# Reading a Nanobody Interface, One Mutation at a Time

The target is the peptidase M15A C-terminal domain-containing protein from Eubacteriales, shown here as a single chain: MYQVTKNFNLSDNFKIGEFACHDSKKSVVVDRHLVKKLEELRTACGNKSITITSGYRSKEYNDALIKKGLKASPKSNHMLGCAADIKISGMKPEEVAKKAIEVGFRGIGVYDTFTHVDVRYELVNGVQRAYDYWDMRK

The starting design is a nanobody, with residues numbered sequentially along the chain: QVQLVESGGGLVQPGGRLRLSCAASGFDIRKVLIQWYRQSPGTERELVAAIIIAIDYIDYGDSVKGRFTISRDNAKTTVYLEMNSLKPEDTATYYCSARINRRQYWGRGTQVTVSS

Predicted complex (target, then binder):
């Protein structure tokens, strides 16, 4: 039996339930900076609708994706609540990636049908690193 | 095997220009973040310019905006840094860098000296 989780607003345009793990438990961890950057991205894209296709992943769920041969990392920022896979209405994944870099996401992955974005606070000698970018399209 | 080879550094007068080249091999430079960094003795490396060819993304450090231009050749195997209106404070070792699978790869660097 599942606990009914209140689907409250995290921000003007995002509710906590959009970030829940896609397992039966629907557990959720969401970093507030991820939500803030997603709002900035929405604004930069002309307030187009953003669909979160994958948010938080529990360790168990992420391991199951790897076991099925799907493109998931065992050190995924999805397991920290710092990442989201997204689609933006009317935009190609590479166009979303360009906007995401411009608004200050630090991890950006381009896939065939979605864009991975994450917030990470990686410092080298007190200075934040620029970007992690990867392209997984076929 | 990932390789990055910088060239084009040298001695130039203030107000002069140089073009640095970064020849890349062992990976597809169109699909990764390529950056130019610079470092003077006793300082930390400073981001100068960045490019992601596949998505037409370019960015510059504040101190070089309007003076430096990052670009690539038609074969997309070499990235350039065109440096105009050079100042003594641009004196540094310039490094080409690639970020691949969350690892940073560096070239050996090329020296740029701006002096009268």
């Amino acid at each position: 039996m599942y606990q009914v989780t209140k689907n409250f607003n995290l921000s003007d345009n995002f509710k906590i339930g959009e970030f829940a793990c896609h397992d039966s438990k629907k557990s959720v961890v969401v970093d507030r900076h991820l939500v803030k950057k997603l709002e900035e991205l929405r604004t930069a894209c002309g307030n187009k609708s953003i669909t979160i296709t994958s948010g938080y992943r529990s360790k168990e769920y992420n391991d199951a994706l790897i076991k099925k041969g799907l493109k998931a990392s065992p050190k995924s920022n999805h397991m920290l609540g710092c990442a989201a896979d997204i689609k933006i209405s009317g935009m190609k994944p590479e166009e979303v990636a360009k906007k995401a870099i411009e608004v200050g996401f630090r991890g950006i992955g381009v896939y065939d049908t979605f864009t991975h974005v994450d917030v990470r606070y990686e410092l080298v000698n007190g200075v934040q690193r620029a970007y992690d970018y990867w392209d997984m399209r076929k | 095997q990932v390789q990055l080879v910088e060239s084009g550094g040298g001695l130039v007068q203030p107000g002069g220009r140089l073009r640095l080249s970064c020849a890349a091999s062992g990976f597809d430079i169109r699909k990764v973040l390529i950056q130019w960094y610079r470092q003077s003795p006793g300082t930390e490396r400073e981001l100068v310019a960045a490019i992601i060819i596949a998505i037409d993304y370019i960015d510059y450090g504040d101190s070089v905006k309007g003076r430096f231009t990052i670009s690539r050749d038609n074969a997309k195997t070499t990235v350039y840094l065109e440096m105009n209106s050079l100042k003594p404070e641009d004196t540094a070792t310039y490094y080409c860098s690639a970020r691949i699978n969350r690892r940073q790869y560096w070239g050996r660097g090329t020296q740029v000296t701006v002096s009268s």

Every structure and every effect in this talk is computed, not measured: a structure prediction model scores the interface of each design, and we compare those scores.

## Design 1: I55T

We begin in CDR2. The binder's Ile55 packs against the target's Glu94, Ala97 and Lys98, which lie on a helix, and Tyr133 on a neighboring strand. The mutation puts threonine there.

Predicted affinity is far lower, so the starting design stays the current lead. The model finds no reliable placement for this binder, leaving no new contacts to read. Threonine is smaller and more polar, so it probably fills this largely greasy spot less well.

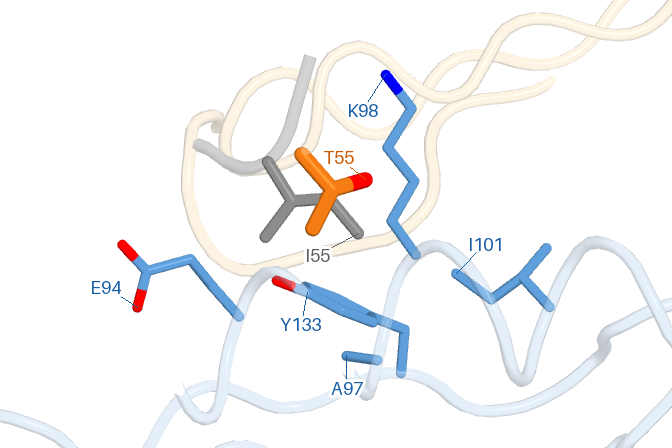
Close-up of I55T, with the old side chain in gray, the new one in orange and the target's Glu94, Ala97, Lys98, Ile101 and Tyr133 in blue. Each close-up shows one of several predicted models, with close polar atoms joined by dashes; the description keeps to bonds found in a majority of the models.

## Design 2: K31N

Now CDR1. The binder's Lys31 packs against the target's Asp135, a positive side chain beside a negative one. Asparagine replaces it.

This one is expected to be a weaker binder, and the lead is unchanged. The binder shifts in its predicted pose, and Asn31 only grazes the target's Tyr133 and Asp135. Asparagine is polar but uncharged, so a weaker attraction to Asp135 is the likely cause.

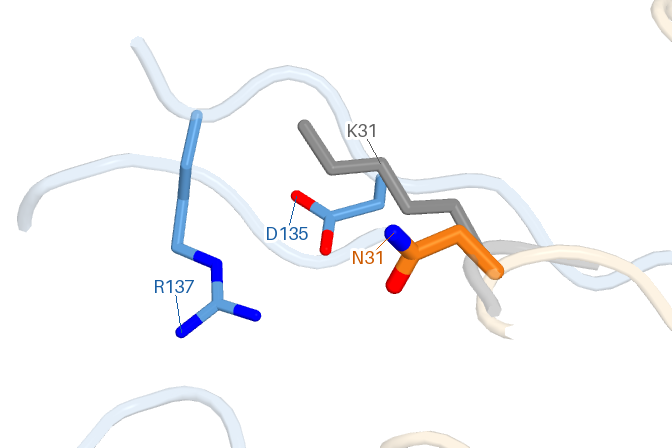
Close-up of K31N, with the target's Asp135 and Arg137.

## Design 3: K31P

Same position, same starting contact with the target's Asp135, but proline this time.

The mutation is predicted to be very harmful, and the starting design still leads. No trustworthy pose emerges, so the new contacts are unknown. Proline carries no charge to offer Asp135 and also stiffens the backbone; either could plausibly contribute.

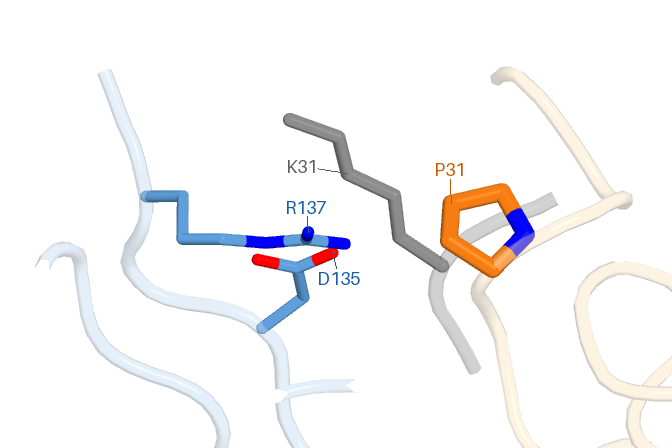
Close-up of K31P, with the target's Asp135 and Arg137.

## Design 4: Q35T

The binder's Gln35, at the end of CDR1, makes only slight contact with the target's Ala130. Here it becomes threonine.

The change is predicted to be harmless, with affinity about level, and it is not carried forward. Thr35 has no lasting contact with the target. Since glutamine was contributing little there, little was probably at stake.

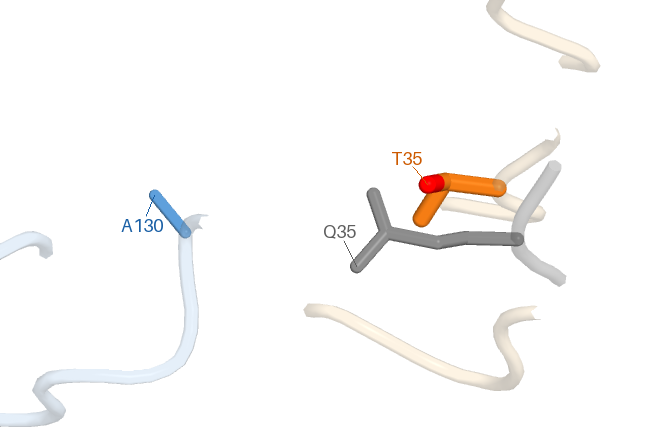
Close-up of Q35T, with the target's Ala130.

## Design 5: I55T and Y57K

Two CDR2 mutations arrive together. Ile55 has the helix and Tyr133 contacts we saw earlier; the binder's Tyr57 packs against the target's Ile101 and Tyr131. They become threonine and lysine.

Predicted affinity is about the same as the current lead's, which stays in place. Thr55 now only brushes Ile101, while Lys57 still packs against Ile101 and Tyr131. Elsewhere, the binder's Lys31 side chain hydrogen-bonds to the backbone of the target's Arg137, and its Arg102 forms a salt bridge with Asp132. These gains may offset the loss at 55, but Y57K is never tested alone.

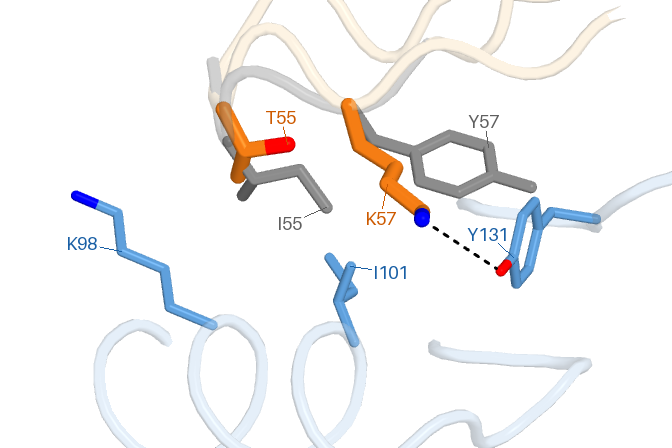
Close-up of I55T and Y57K, with the old binder laid onto the new pose and the target's Lys98, Ile101 and Tyr131.

## Design 6: R99K

In CDR3, the binder's Arg99 packs against the target's Asp132 and forms a salt bridge with it, though the target's positive Arg120 and Arg129 are also close. Lysine takes its place.

No real change in affinity is predicted, and the starting design remains the lead. Lys99 still packs against Asp132, without a listed salt bridge. The binder's Ala50 gains contact with Tyr131, while Lys31 loses Asp135. Keeping a positive charge near Asp132 probably explains why so little changes.

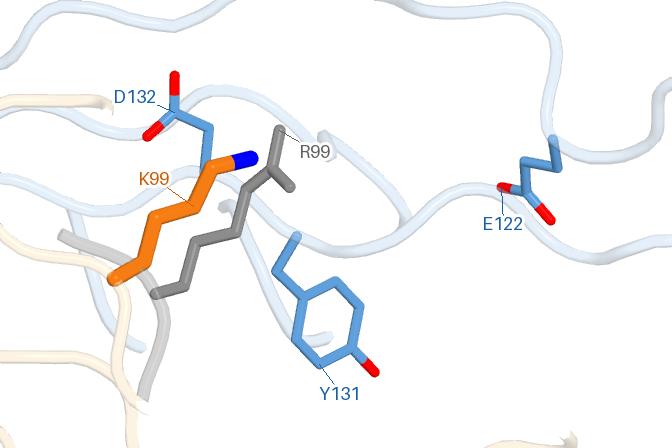
Close-up of R99K, with the target's Glu122, Tyr131 and Asp132.

## Design 7: I52V and I55T

The binder's Ile52 packs against the target's Tyr133, which Ile55 also touches. Valine goes in at 52 and threonine at 55.

A large predicted loss follows, and the lead stands. The predicted placement is too uncertain to show what either new residue touches. The result resembles I55T alone, so the polar threonine is a reasonable suspect, but this pair cannot settle what valine does.

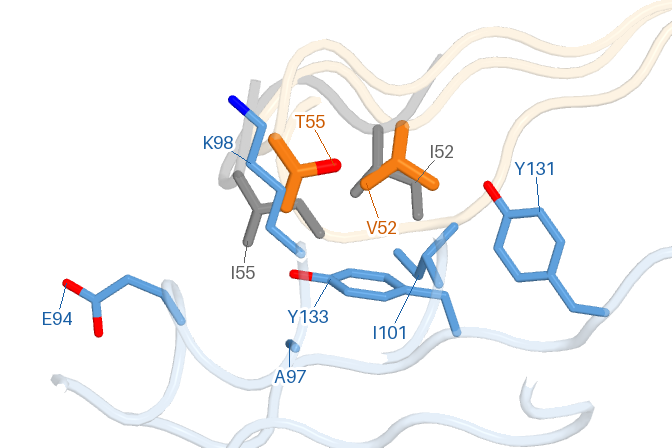
Close-up of I55T and I52V, with the target's Glu94, Ala97, Lys98, Ile101, Tyr131 and Tyr133.

## Design 8: I52V and R102N

Valine returns at 52, again replacing the isoleucine on Tyr133. In CDR3, the binder's Arg102, which sits near the like-charged Arg120 of the target, becomes asparagine.

Together they are expected to hurt, and the starting design is kept. Val52 still packs against Tyr133; Asn102 makes only a faint contact with the target's Asp132. Losing a positive charge near Asp132 may matter more than easing the repulsion from Arg120, but the two mutations are not separated.

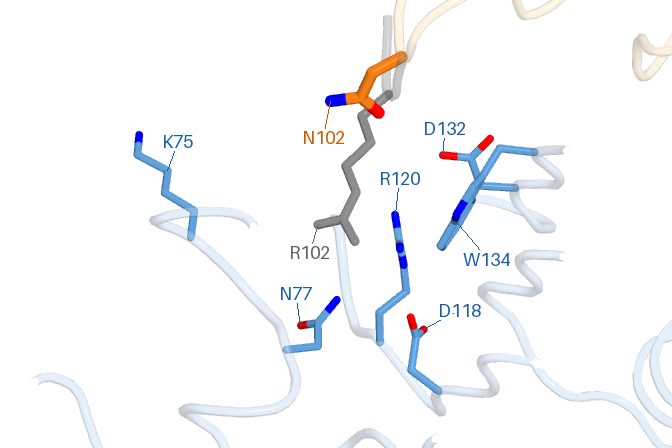
Close-up of R102N, with the target's Lys75, Asn77, Asp118, Arg120, Asp132 and Trp134.

## Design 9: L33D and R102Y

The binder's Leu33, in CDR1, packs against the target's Tyr131. It becomes aspartate, while Arg102, near Arg120, becomes tyrosine.

Predicted affinity drops sharply, and the lead does not move. With no dependable pose, neither replacement can be assigned contacts. Putting a charge where leucine met an aromatic ring is a plausible problem, though R102Y could share the blame.

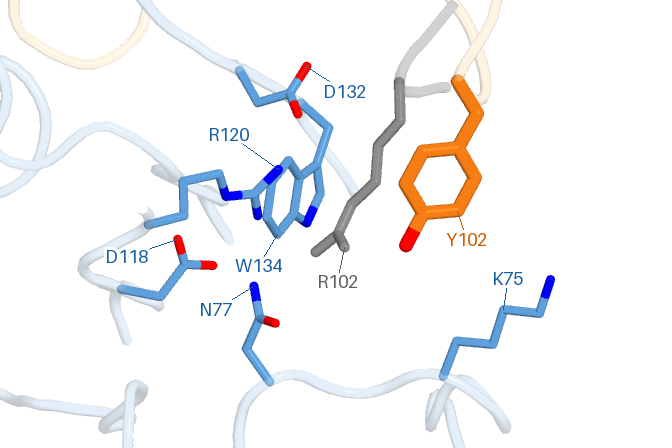
Close-up of R102Y, with the variant laid onto the earlier design's pose and the target's Lys75, Asn77, Asp118, Arg120, Asp132 and Trp134.

## Design 10: K31W and I55F

Two large aromatics come in: tryptophan for the Lys31 that packs against Asp135, and phenylalanine for the Ile55 that spans the helix and Tyr133.

The pair is predicted to be severely harmful, so the starting design leads on. Again the model commits to no clear pose. Tryptophan removes the positive charge facing Asp135, and phenylalanine may be too bulky at 55; the two effects cannot be told apart.

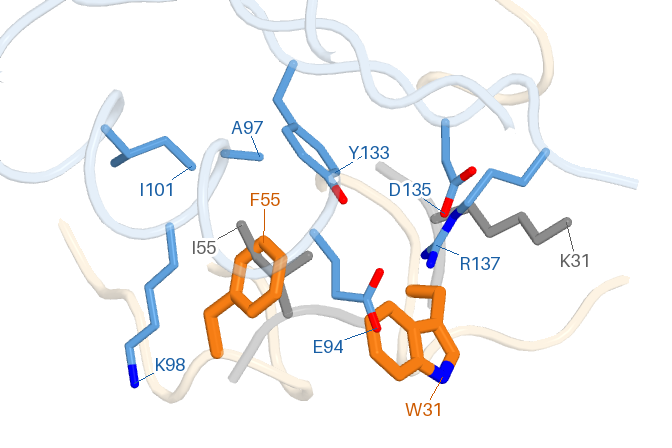
Close-up of I55F and K31W, with the target's Glu94, Ala97, Lys98, Ile101, Tyr133, Asp135 and Arg137.

## Design 11: Y57F

Back to the binder's Tyr57, packed against the target's Ile101 and Tyr131. Phenylalanine keeps the ring and drops the hydroxyl.

This is a predicted gain, and Y57F becomes the current lead. Phe57 holds both contacts as the pose shifts. The binder's Asp56 and Arg102 now form salt bridges with Lys98 and Asp132, while Lys31 loses its packing on Asp135 and Arg99 moves away from Arg120. The less polar ring probably suits these neighbors, though the shift may matter as much.

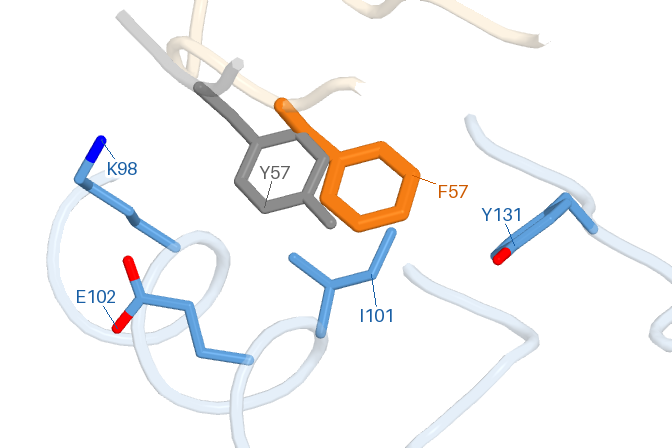
Close-up of Y57F, with the target's Lys98, Ile101, Glu102 and Tyr131.

## Design 12: D59F

In the new lead, the binder's Asp59 in CDR2 packs against the target's Tyr131, hydrogen-bonds to it, and forms a salt bridge with Arg129. Phenylalanine replaces it.

The result is expected to be a weaker binder, and the Y57F design stays ahead. Phe59 still packs against Tyr131, but it has no charge to pair with Arg129, which is the likely cost.

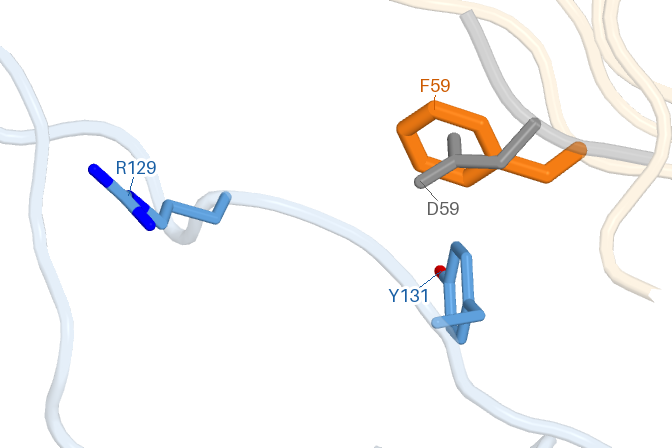
Close-up of D59F, with the target's Arg129 and Tyr131.

## Design 13: A50W and D59E

The binder's Ala50, also in CDR2, packs against the target's Tyr131. It becomes tryptophan, while Asp59, with its Arg129 and Tyr131 contacts, becomes glutamate.

Predicted affinity is lower, and the lead holds. Trp50 still packs against Tyr131, but Glu59 has no lasting contact despite keeping its charge. Leu33 loses Tyr131, Ile55 loses Tyr133, and Arg102 loses its salt bridge with Asp132. The bulky tryptophan may be crowding the interface, but the pair leaves that open.

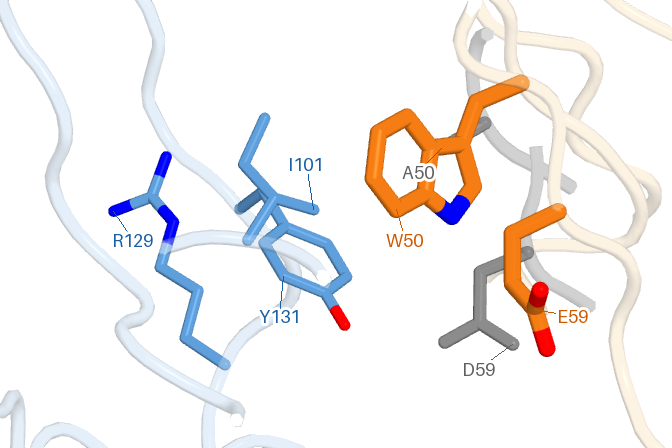
Close-up of D59E and A50W, with the target's Ile101, Arg129 and Tyr131.

## Design 14: K31R and R102K

Two positive residues change type. In the current lead, the binder's Lys31 only skims the target's Tyr133, while Arg102 packs against Trp134, forms a salt bridge with Asp132 and sits near Arg120. They become arginine and lysine.

Together they are expected to help, and this design becomes the current lead. Arg31 forms a salt bridge with Asp135, and its side chain hydrogen-bonds to the backbone of Arg137. Lys102 keeps Trp134 but not the Asp132 salt bridge, and Ile55 regains Glu94. The new charge pairing at 31 probably contributes, though the mutations were not tested apart.

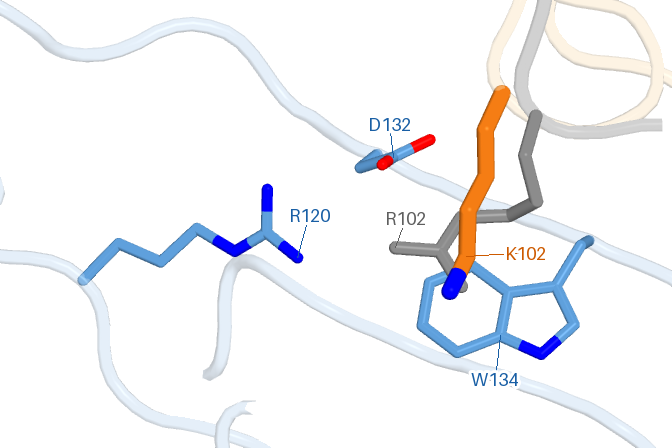
Close-up of R102K, with the target's Arg120, Asp132 and Trp134.

## Design 15: D59N and R99S

In this lead, the binder's Asp59 hydrogen-bonds to and packs against the target's Tyr131, and Arg99 forms a salt bridge with Asp132. Asparagine and serine replace them.

The pair is predicted to be harmful, and the lead is retained. Asn59 keeps the hydrogen bond, but Ser99 only lightly touches Tyr133; Leu33 gains packing there. Serine cannot supply the charge that paired with Asp132, a likely part of the loss, although D59N may contribute.

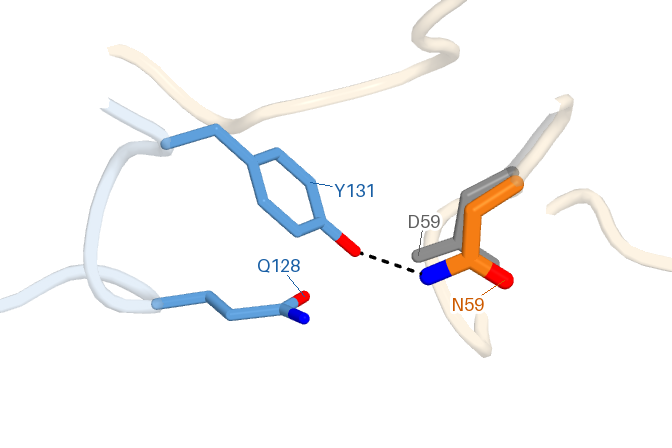
Close-up of D59N, with the target's Gln128 and Tyr131.

## Design 16: F57H

Position 57 again. The lead's Phe57 packs against the target's Ile101 and Tyr131, and histidine now replaces it.

Predicted affinity is higher, and F57H takes over as the lead. His57 keeps Ile101 but loses Tyr131, as does the binder's Leu47. Asp56 trades its salt bridge with Lys98 for a backbone hydrogen bond, while Arg99 packs against Asp132 and sits near Arg129. These mixed contacts do not clearly explain the gain.

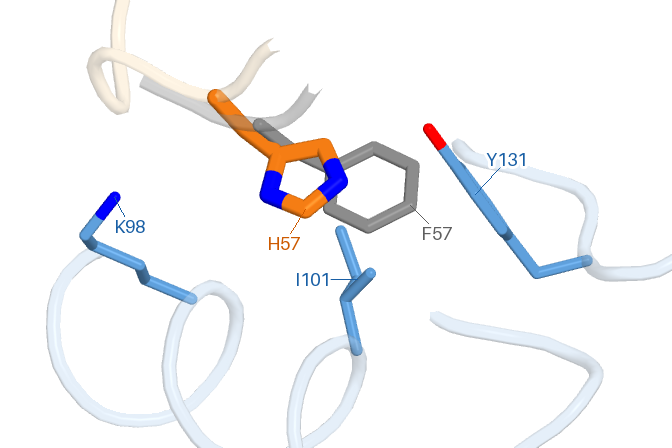
Close-up of F57H, with the target's Lys98, Ile101 and Tyr131.

## The best design

The last lead is the best overall. It carries K31R, Y57H and R102K relative to the start, with a large predicted gain in affinity and a confidently predicted interface: QVQLVESGGGLVQPGGRLRLSCAASGFDIRRVLIQWYRQSPGTERELVAAIIIAIDHIDYGDSVKGRFTISRDNAKTTVYLEMNSLKPEDTATYYCSARINKRQYWGRGTQVTVSS

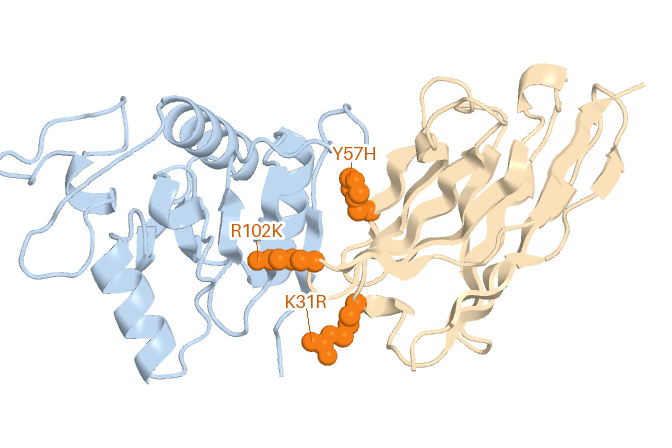
The whole final complex, with the target in pale blue, the binder in pale orange and the side chains that differ from the start as orange spheres.

## What this target wants from a binder

The predictions favor a greasy center with charges placed around it. At 55, keep isoleucine against the helix and Tyr133: threonine alone is strongly disfavored, though its pairing with Y57K comes out level. Leucine at 33 and isoleucine at 52 also serve the center. Valine at 52 keeps its contact in one pair, but its own effect is unknown, as is that of aspartate at 33.

Position 57 favors a ring beside Ile101. Phenylalanine improves on tyrosine, and histidine improves on phenylalanine, so greasiness alone is not the rule.

Near Asp135, position 31 favors a positive charge, with arginine in the best design; avoid asparagine and proline. Near Asp132, position 99 accepts arginine or lysine, and losing that charge looks risky. Lysine works at 102 within the best design, but its separate effect is untested.

Finally, keep aspartate at 59, beside Tyr131 and Arg129. Phenylalanine is disfavored there, while glutamate and asparagine appear only in losing pairs. Be wary of tryptophan at 50, with the same caveat.